Designing a minibinder against a Marvinvirus DUF7736 protein

On the DUF7736 domain-containing protein from Marvinvirus, this 88-residue minibinder covers a surface of helices and loops where aromatic and aliphatic side chains lie among charged ones. Structures and outcomes alike come from computer prediction, with nothing measured in a lab.

Target sequence: MNPAPREFDIAVVLSVYYDILLCAFEDYRELLNYMTGHDVAIWEIPRARRLCADALEIQYPILTLPLMPEGFKNDHMHSGKFIRKATKDFGAPLLPVAPIDPGKFVPHGPFEGDAYVKAGS

Starting binder: SERELREKLERWAQSEKKKGNISEEEVHDILRAAATFLLSQYASELLEAGLSPKERRKKLKERAERMGFDVDEYDVDLDEIVRFTRRR

The binder's second helix lies across target Phe25, Ile42, Trp43, Ile45 and Pro46. Its first helix reaches target Trp43 and Pro110, while its fourth helix and tail meet target Leu21 to Ala24 and Asn74 to His76. Every substitution is in the binder, and each variant is made from, and compared with, the best design so far.

1. Problem: Lys8, in the first helix, has no lasting target contact. Judge the K8W variant: does predicted binding drop? Solution: No, it climbs, and K8W is kept. Trp8 rests against target Pro110, Glu112 and Gly113. Its broad ring probably covers surface that the flexible lysine leaves exposed.

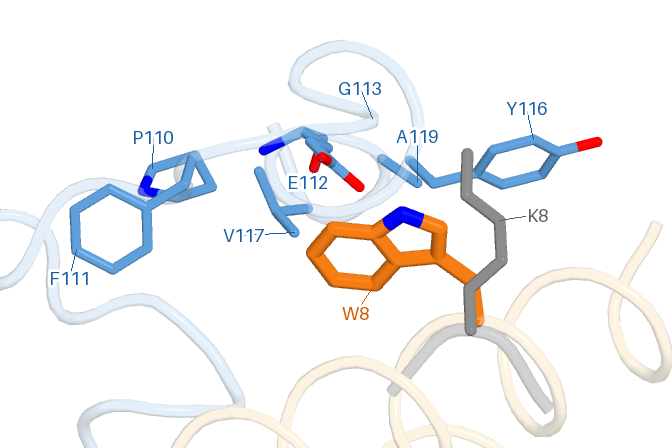
K8W, with the old side chain gray, the new one orange and target residues blue, including Pro110, Glu112, Gly113 and Tyr116. Dashes in these pictures mark polar contacts in a single prediction; the text follows the consensus of the predictions, so the two can differ.

2. Problem: Lys17, also in the first helix, does not engage the target. Does K17H render the binder less effective? Solution: No, it is predicted to be equally effective, so Lys17 stays. Histidine finds no partner either, and binder Trp12 loses its contact with target His108 at no apparent cost.

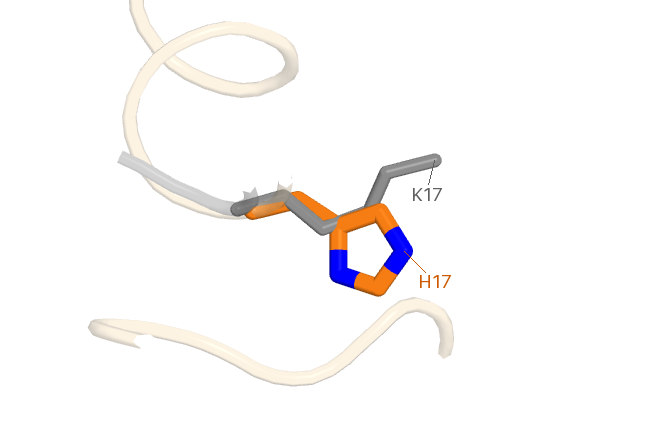
K17H, with no target residue near enough to draw.

3. Problem: Ala33, in the second helix, touches target Ile45. Following A33E, how does the binder compare with the best design so far? Solution: It is predicted to bind comparably and is set aside. Glu33 meets target Ile45 and Pro46 and hydrogen-bonds to target Tyr28, but repulsion from nearby target Asp19 may cancel the benefit.

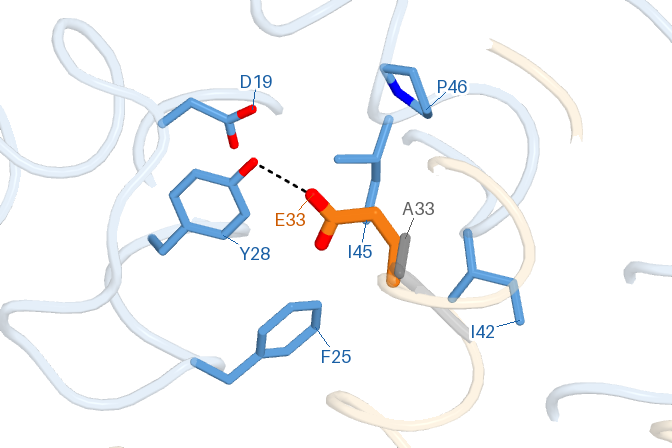
A33E among target Asp19, Tyr28, Ile45 and Pro46.

4. Problem: Ser44, in the second helix, grazes target Glu26. Binder Arg83, in the fourth, hydrogen-bonds to target Asn74, including its backbone, and lies against target Asp75 and His76. Is S44F/R83P a gain, a loss or neutral? Solution: A large predicted loss, and it is discarded. Phe44 has no stable contact, Pro83 touches only target Leu21, and the binder shifts, its second helix giving up contacts with target Phe25 and Ile45. Proline cannot donate arginine's hydrogen bonds and may distort the helix, though neither substitution is tested alone.

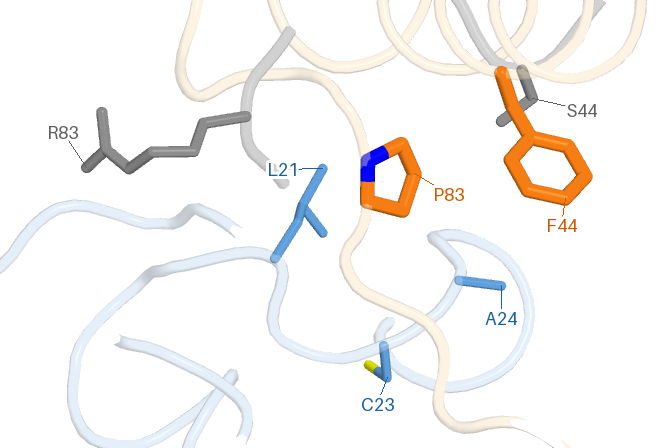
S44F/R83P, with the old binder overlaid on the new pose and target Leu21, Cys23 and Ala24 drawn.

5. Problem: Phe37, in the second helix, sits against target Phe25 and Ile42, while binder Met67, in the third, has no regular target partner. If the budget covers only variants that improve binding, does F37H/M67I qualify? Solution: It qualifies; predicted binding goes up, and both substitutions are carried forward. His37 keeps those contacts and hydrogen-bonds to target Arg29, and binder Arg86 gains contact with target Ala24. Ile67 stays off the interface. A smaller, more polar residue may suit position 37, or isoleucine may steady the fold; their shares cannot be separated.

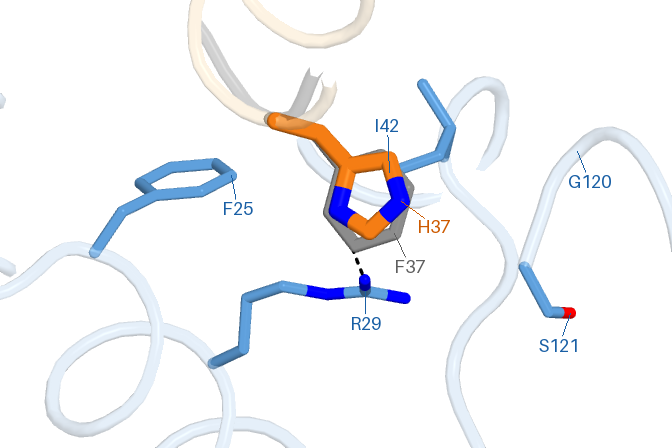
F37H beside target Phe25, Arg29 and Ile42.

6. Problem: Tyr74, in a binder loop, makes no sustained contact with the target. Is it true that Y74L would leave binding unaffected? Solution: No, binding is predicted to rise, and Y74L is kept. Leu74 does not engage the target either, so the contacts do not explain the gain. An effect on the binder's own packing is possible.

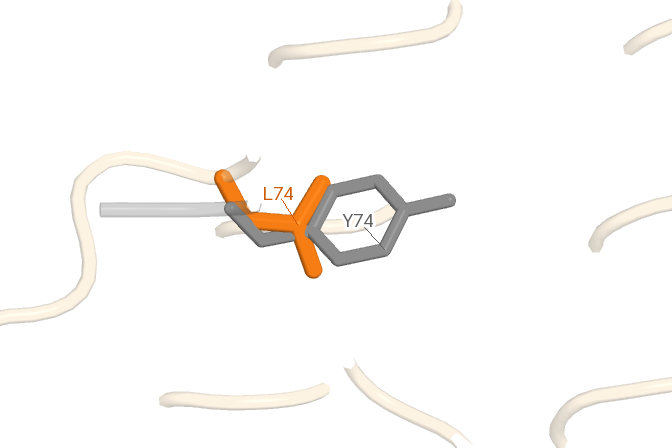
Y74L, with no target residue within drawing range.

7. Problem: Glu4, early in the first helix, has no target partner. Judge the E4K variant: does predicted binding drop? Solution: No, it holds steady, and Glu4 stays. Lysine also goes unpaired, which probably explains why reversing the charge matters so little.

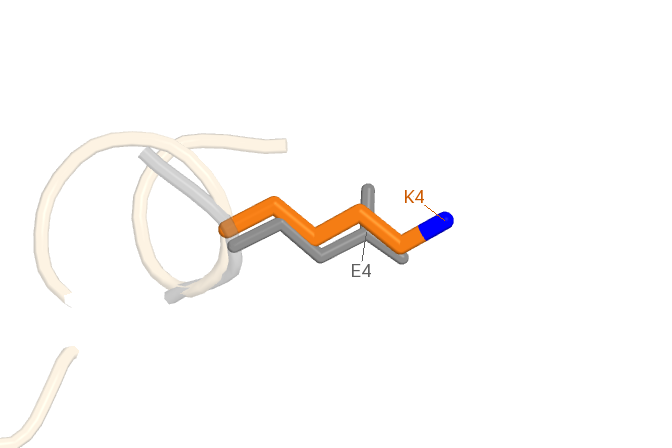
E4K, with no target residue close enough to show.

8. Problem: E4A trims that same glutamate, which is off the interface, to a methyl group. Does it render the binder less effective? Solution: No, equally effective in the prediction, and it is not adopted. Ala4 adds no contact. With negative, positive and neutral residues faring alike, this position seems indifferent to charge.

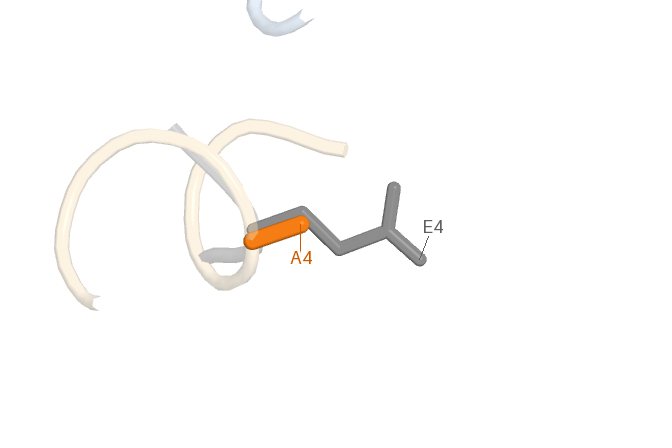
E4A, with no target residue in the close-up.

9. Problem: Asn21, in a binder loop, has a backbone hydrogen bond with target Arg47. Following N21D, how does binding compare? Solution: It is modelled as comparable, so Asn21 remains. Asp21 preserves the bond, and binder Trp8 picks up target Val117. A backbone bond plausibly survives the exchange of similarly shaped side chains, and the added charge brings no evident reward.

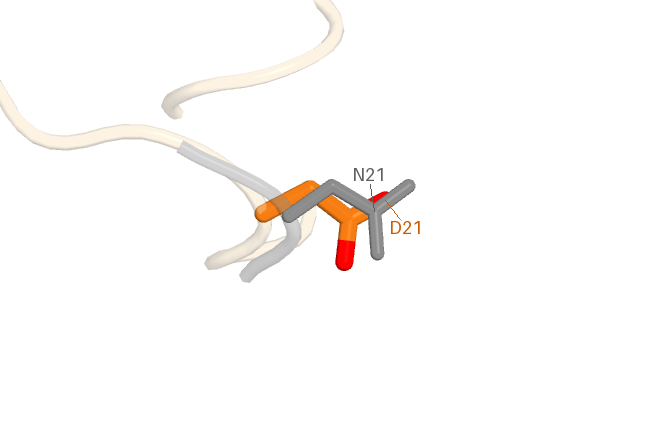
N21D, shown without target residues.

10. Problem: Leu9, in the first helix, leans on target Trp43. Label L9K as gain, loss or neutral for binding. Solution: Loss, predicted to be large, and Leu9 is retained. Lys9 makes no lasting contact and the binder moves. Binder Trp12 gains target Phe111 but leaves target Trp43 and Gly109, and binder His37 loses its bond to target Arg29. The charge probably disrupts the nonpolar cluster around target Trp43.

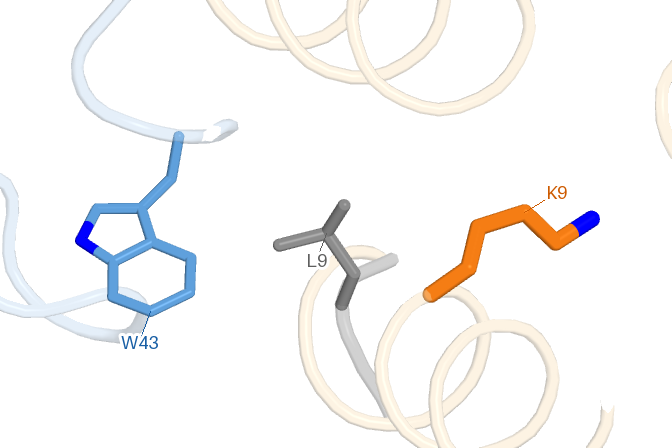
L9K next to target Trp43.

11. Problem: Leu5, in the first helix, brushes target Gly120, and binder Ile30, in the second, presses against target Trp43 and Pro46. With a budget only for improvements, does L5A/I30K qualify? Solution: It doesn't; predicted binding falls steeply, and it is dropped. Ala5 has no contact, and Lys30 trades isoleucine's packing for a hydrogen bond to the backbone of target Trp43. Binder Leu9 and Trp12 both lose that tryptophan, and binder Asn21 loses target Arg47. Charge in the nonpolar cluster is again a plausible cause, although the pair does not isolate it.

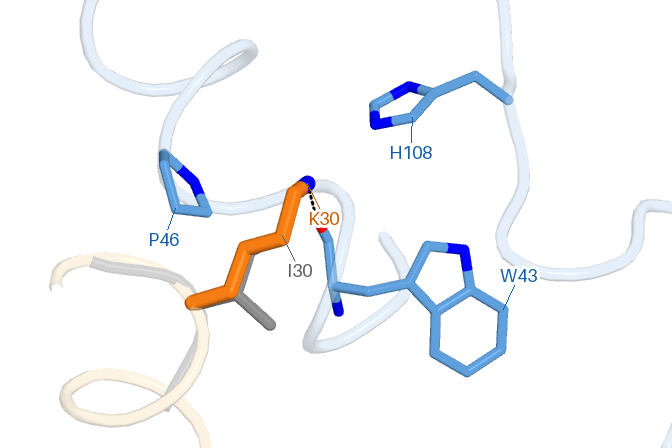
I30K with target Trp43, Pro46 and His108.

12. Problem: Glu80, in the fourth helix, touches target Leu21 and Asn74 and hydrogen-bonds to the latter. Is it true that E80F would leave binding unaffected? Solution: Yes, computed binding is essentially unaffected, and Glu80 stays. Phe80 nestles among target Ile20, Leu21, Leu22, Phe72, Lys73, Asp75 and His76, and neighbouring binder residues add contacts. However, binder positions 80 and 83 both lose their hydrogen bonds to target Asn74, so the new packing may merely replace what is lost.

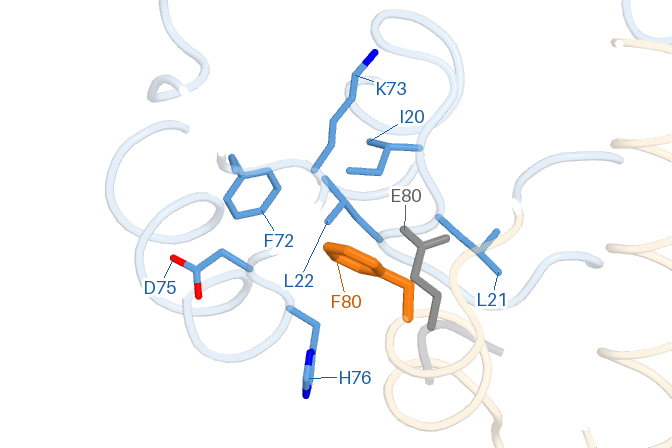
E80F surrounded by target residues including Ile20, Leu21, Leu22, Phe72 and His76.

13. Problem: Leu5 only skims target Gly120. Judge the L5I variant: does predicted binding drop? Solution: No, it holds steady, and Leu5 remains. Isoleucine, branched nearer the backbone, loses that light touch, which suggests it contributes little.

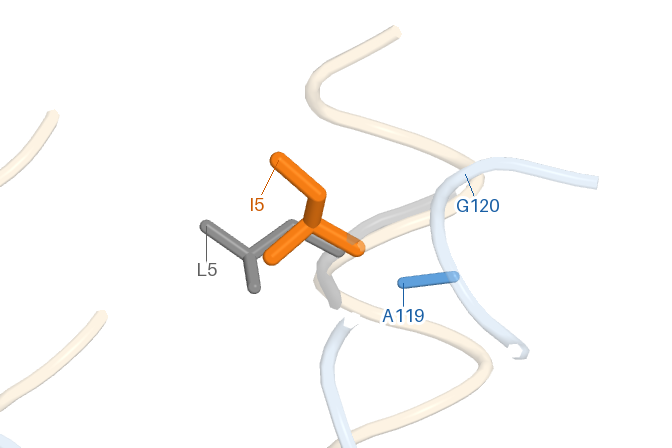
L5I near target Ala119 and Gly120.

14. Problem: Arg86, in the binder's tail, lies along target Ala24 and Glu26 and forms a salt bridge with target Asp27. Does R86K render the binder less effective? Solution: No, it is expected to be equally effective, and Arg86 stays. Lys86 loses target Glu26 but keeps target Ala24 and the salt bridge, so either positive side chain appears to serve.

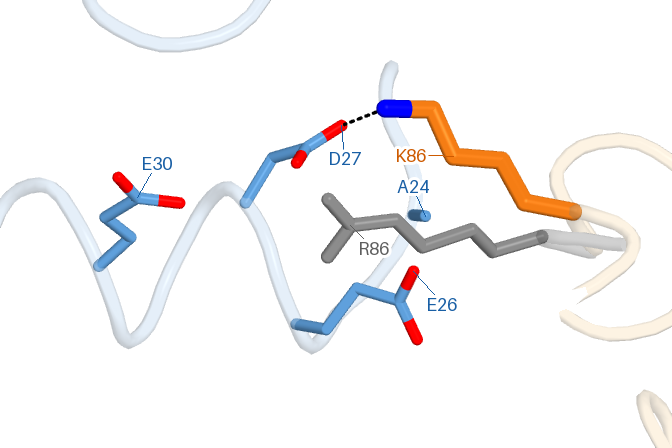
R86K facing target Ala24, Glu26, Asp27 and Glu30.

15. Problem: His37 contacts target Phe25 and Ile42 and hydrogen-bonds to target Arg29. Following H37T, how does the binder compare with the best design so far? Solution: It is predicted to bind comparably, and His37 is retained. Thr37 touches only target Ile42. Neither the ring nor the hydrogen bond seems essential, which cautions against crediting that bond for the F37H/M67I gain.

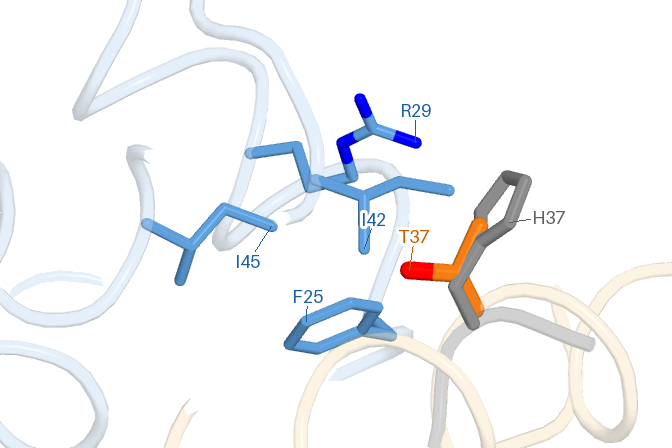
H37T with target Phe25, Arg29, Ile42 and Ile45.

16. Problem: Leu5 just reaches target Gly120, while binder Glu26, in the second helix, lies against target Arg47 in a salt bridge. Label L5Q/E26Y as gain, loss or neutral. Solution: Neutral by prediction, and it is not kept. Gln5 has no contact. Tyr26 rests on target Pro46 and Arg47 and hydrogen-bonds to the target backbone at Trp43 and Arg47. These contacts may offset the loss of both the salt bridge and binder Asn21's backbone bond, though the two substitutions are not separated.

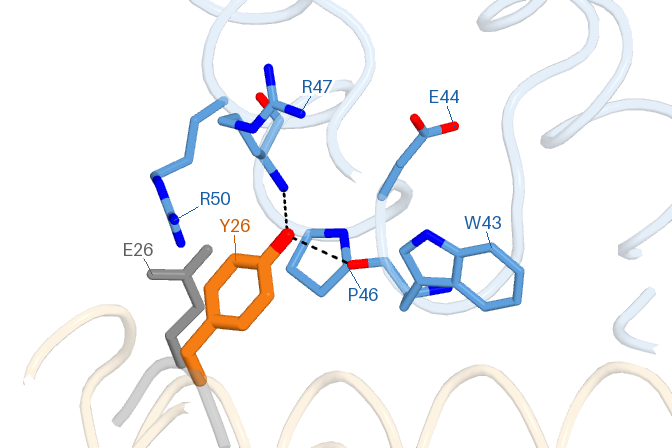
E26Y beside target Trp43, Pro46 and Arg47.

The best design overall is variant 6, carrying K8W/F37H/M67I/Y74L. It is predicted to bind far better than the starting design, and its interface is modelled with confidence.

Final binder: SERELREWLERWAQSEKKKGNISEEEVHDILRAAATHLLSQYASELLEAGLSPKERRKKLKERAERIGFDVDELDVDLDEIVRFTRRR

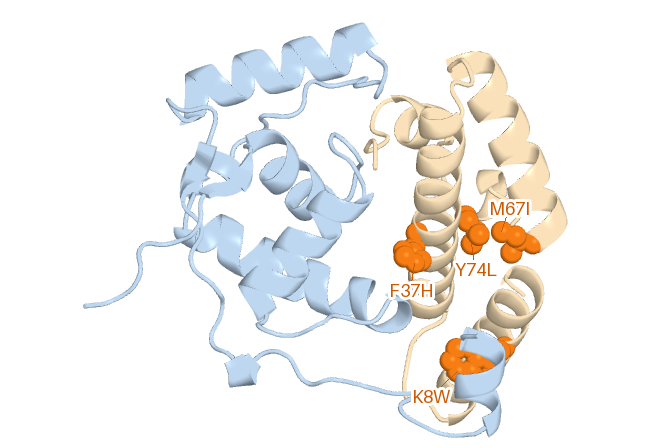
The whole final complex, with the target pale blue, the binder pale orange and side chains that differ from the start as orange spheres.

What does this target want from a binder? The predictions favor a nonpolar cluster around target Trp43, Pro46 and Pro110, supplied by binder Trp8, Leu9, Trp12 and Ile30. A large aromatic residue at position 8 helps on its own, and in the final design it reaches target Trp43, Pro110, Tyr116 and Ala119. Binder Ala33, Thr36 and His37 extend the interface over target Ile45, Phe25 and Ile42, with threonine serving about as well at 37. Binder Phe84 covers target Leu21 to Cys23.

Around this packing, the favored design pairs binder Glu26 with target Arg47, binder Arg32 with target Asp19, and a positive residue at binder position 86 with target Asp27. Binder Glu80 and Arg83 hydrogen-bond to target Asn74. Exchanging polar contacts for aromatic packing only breaks even in the variants tried. Binder positions 4, 5 and 17 appear tolerant, while leucine is favored over tyrosine at binder position 74 for reasons the contacts do not reveal.

The predictions argue against lysine at binder position 9. They also warn against lysine at 30 and proline at 83, less certainly, because each is seen only alongside another substitution.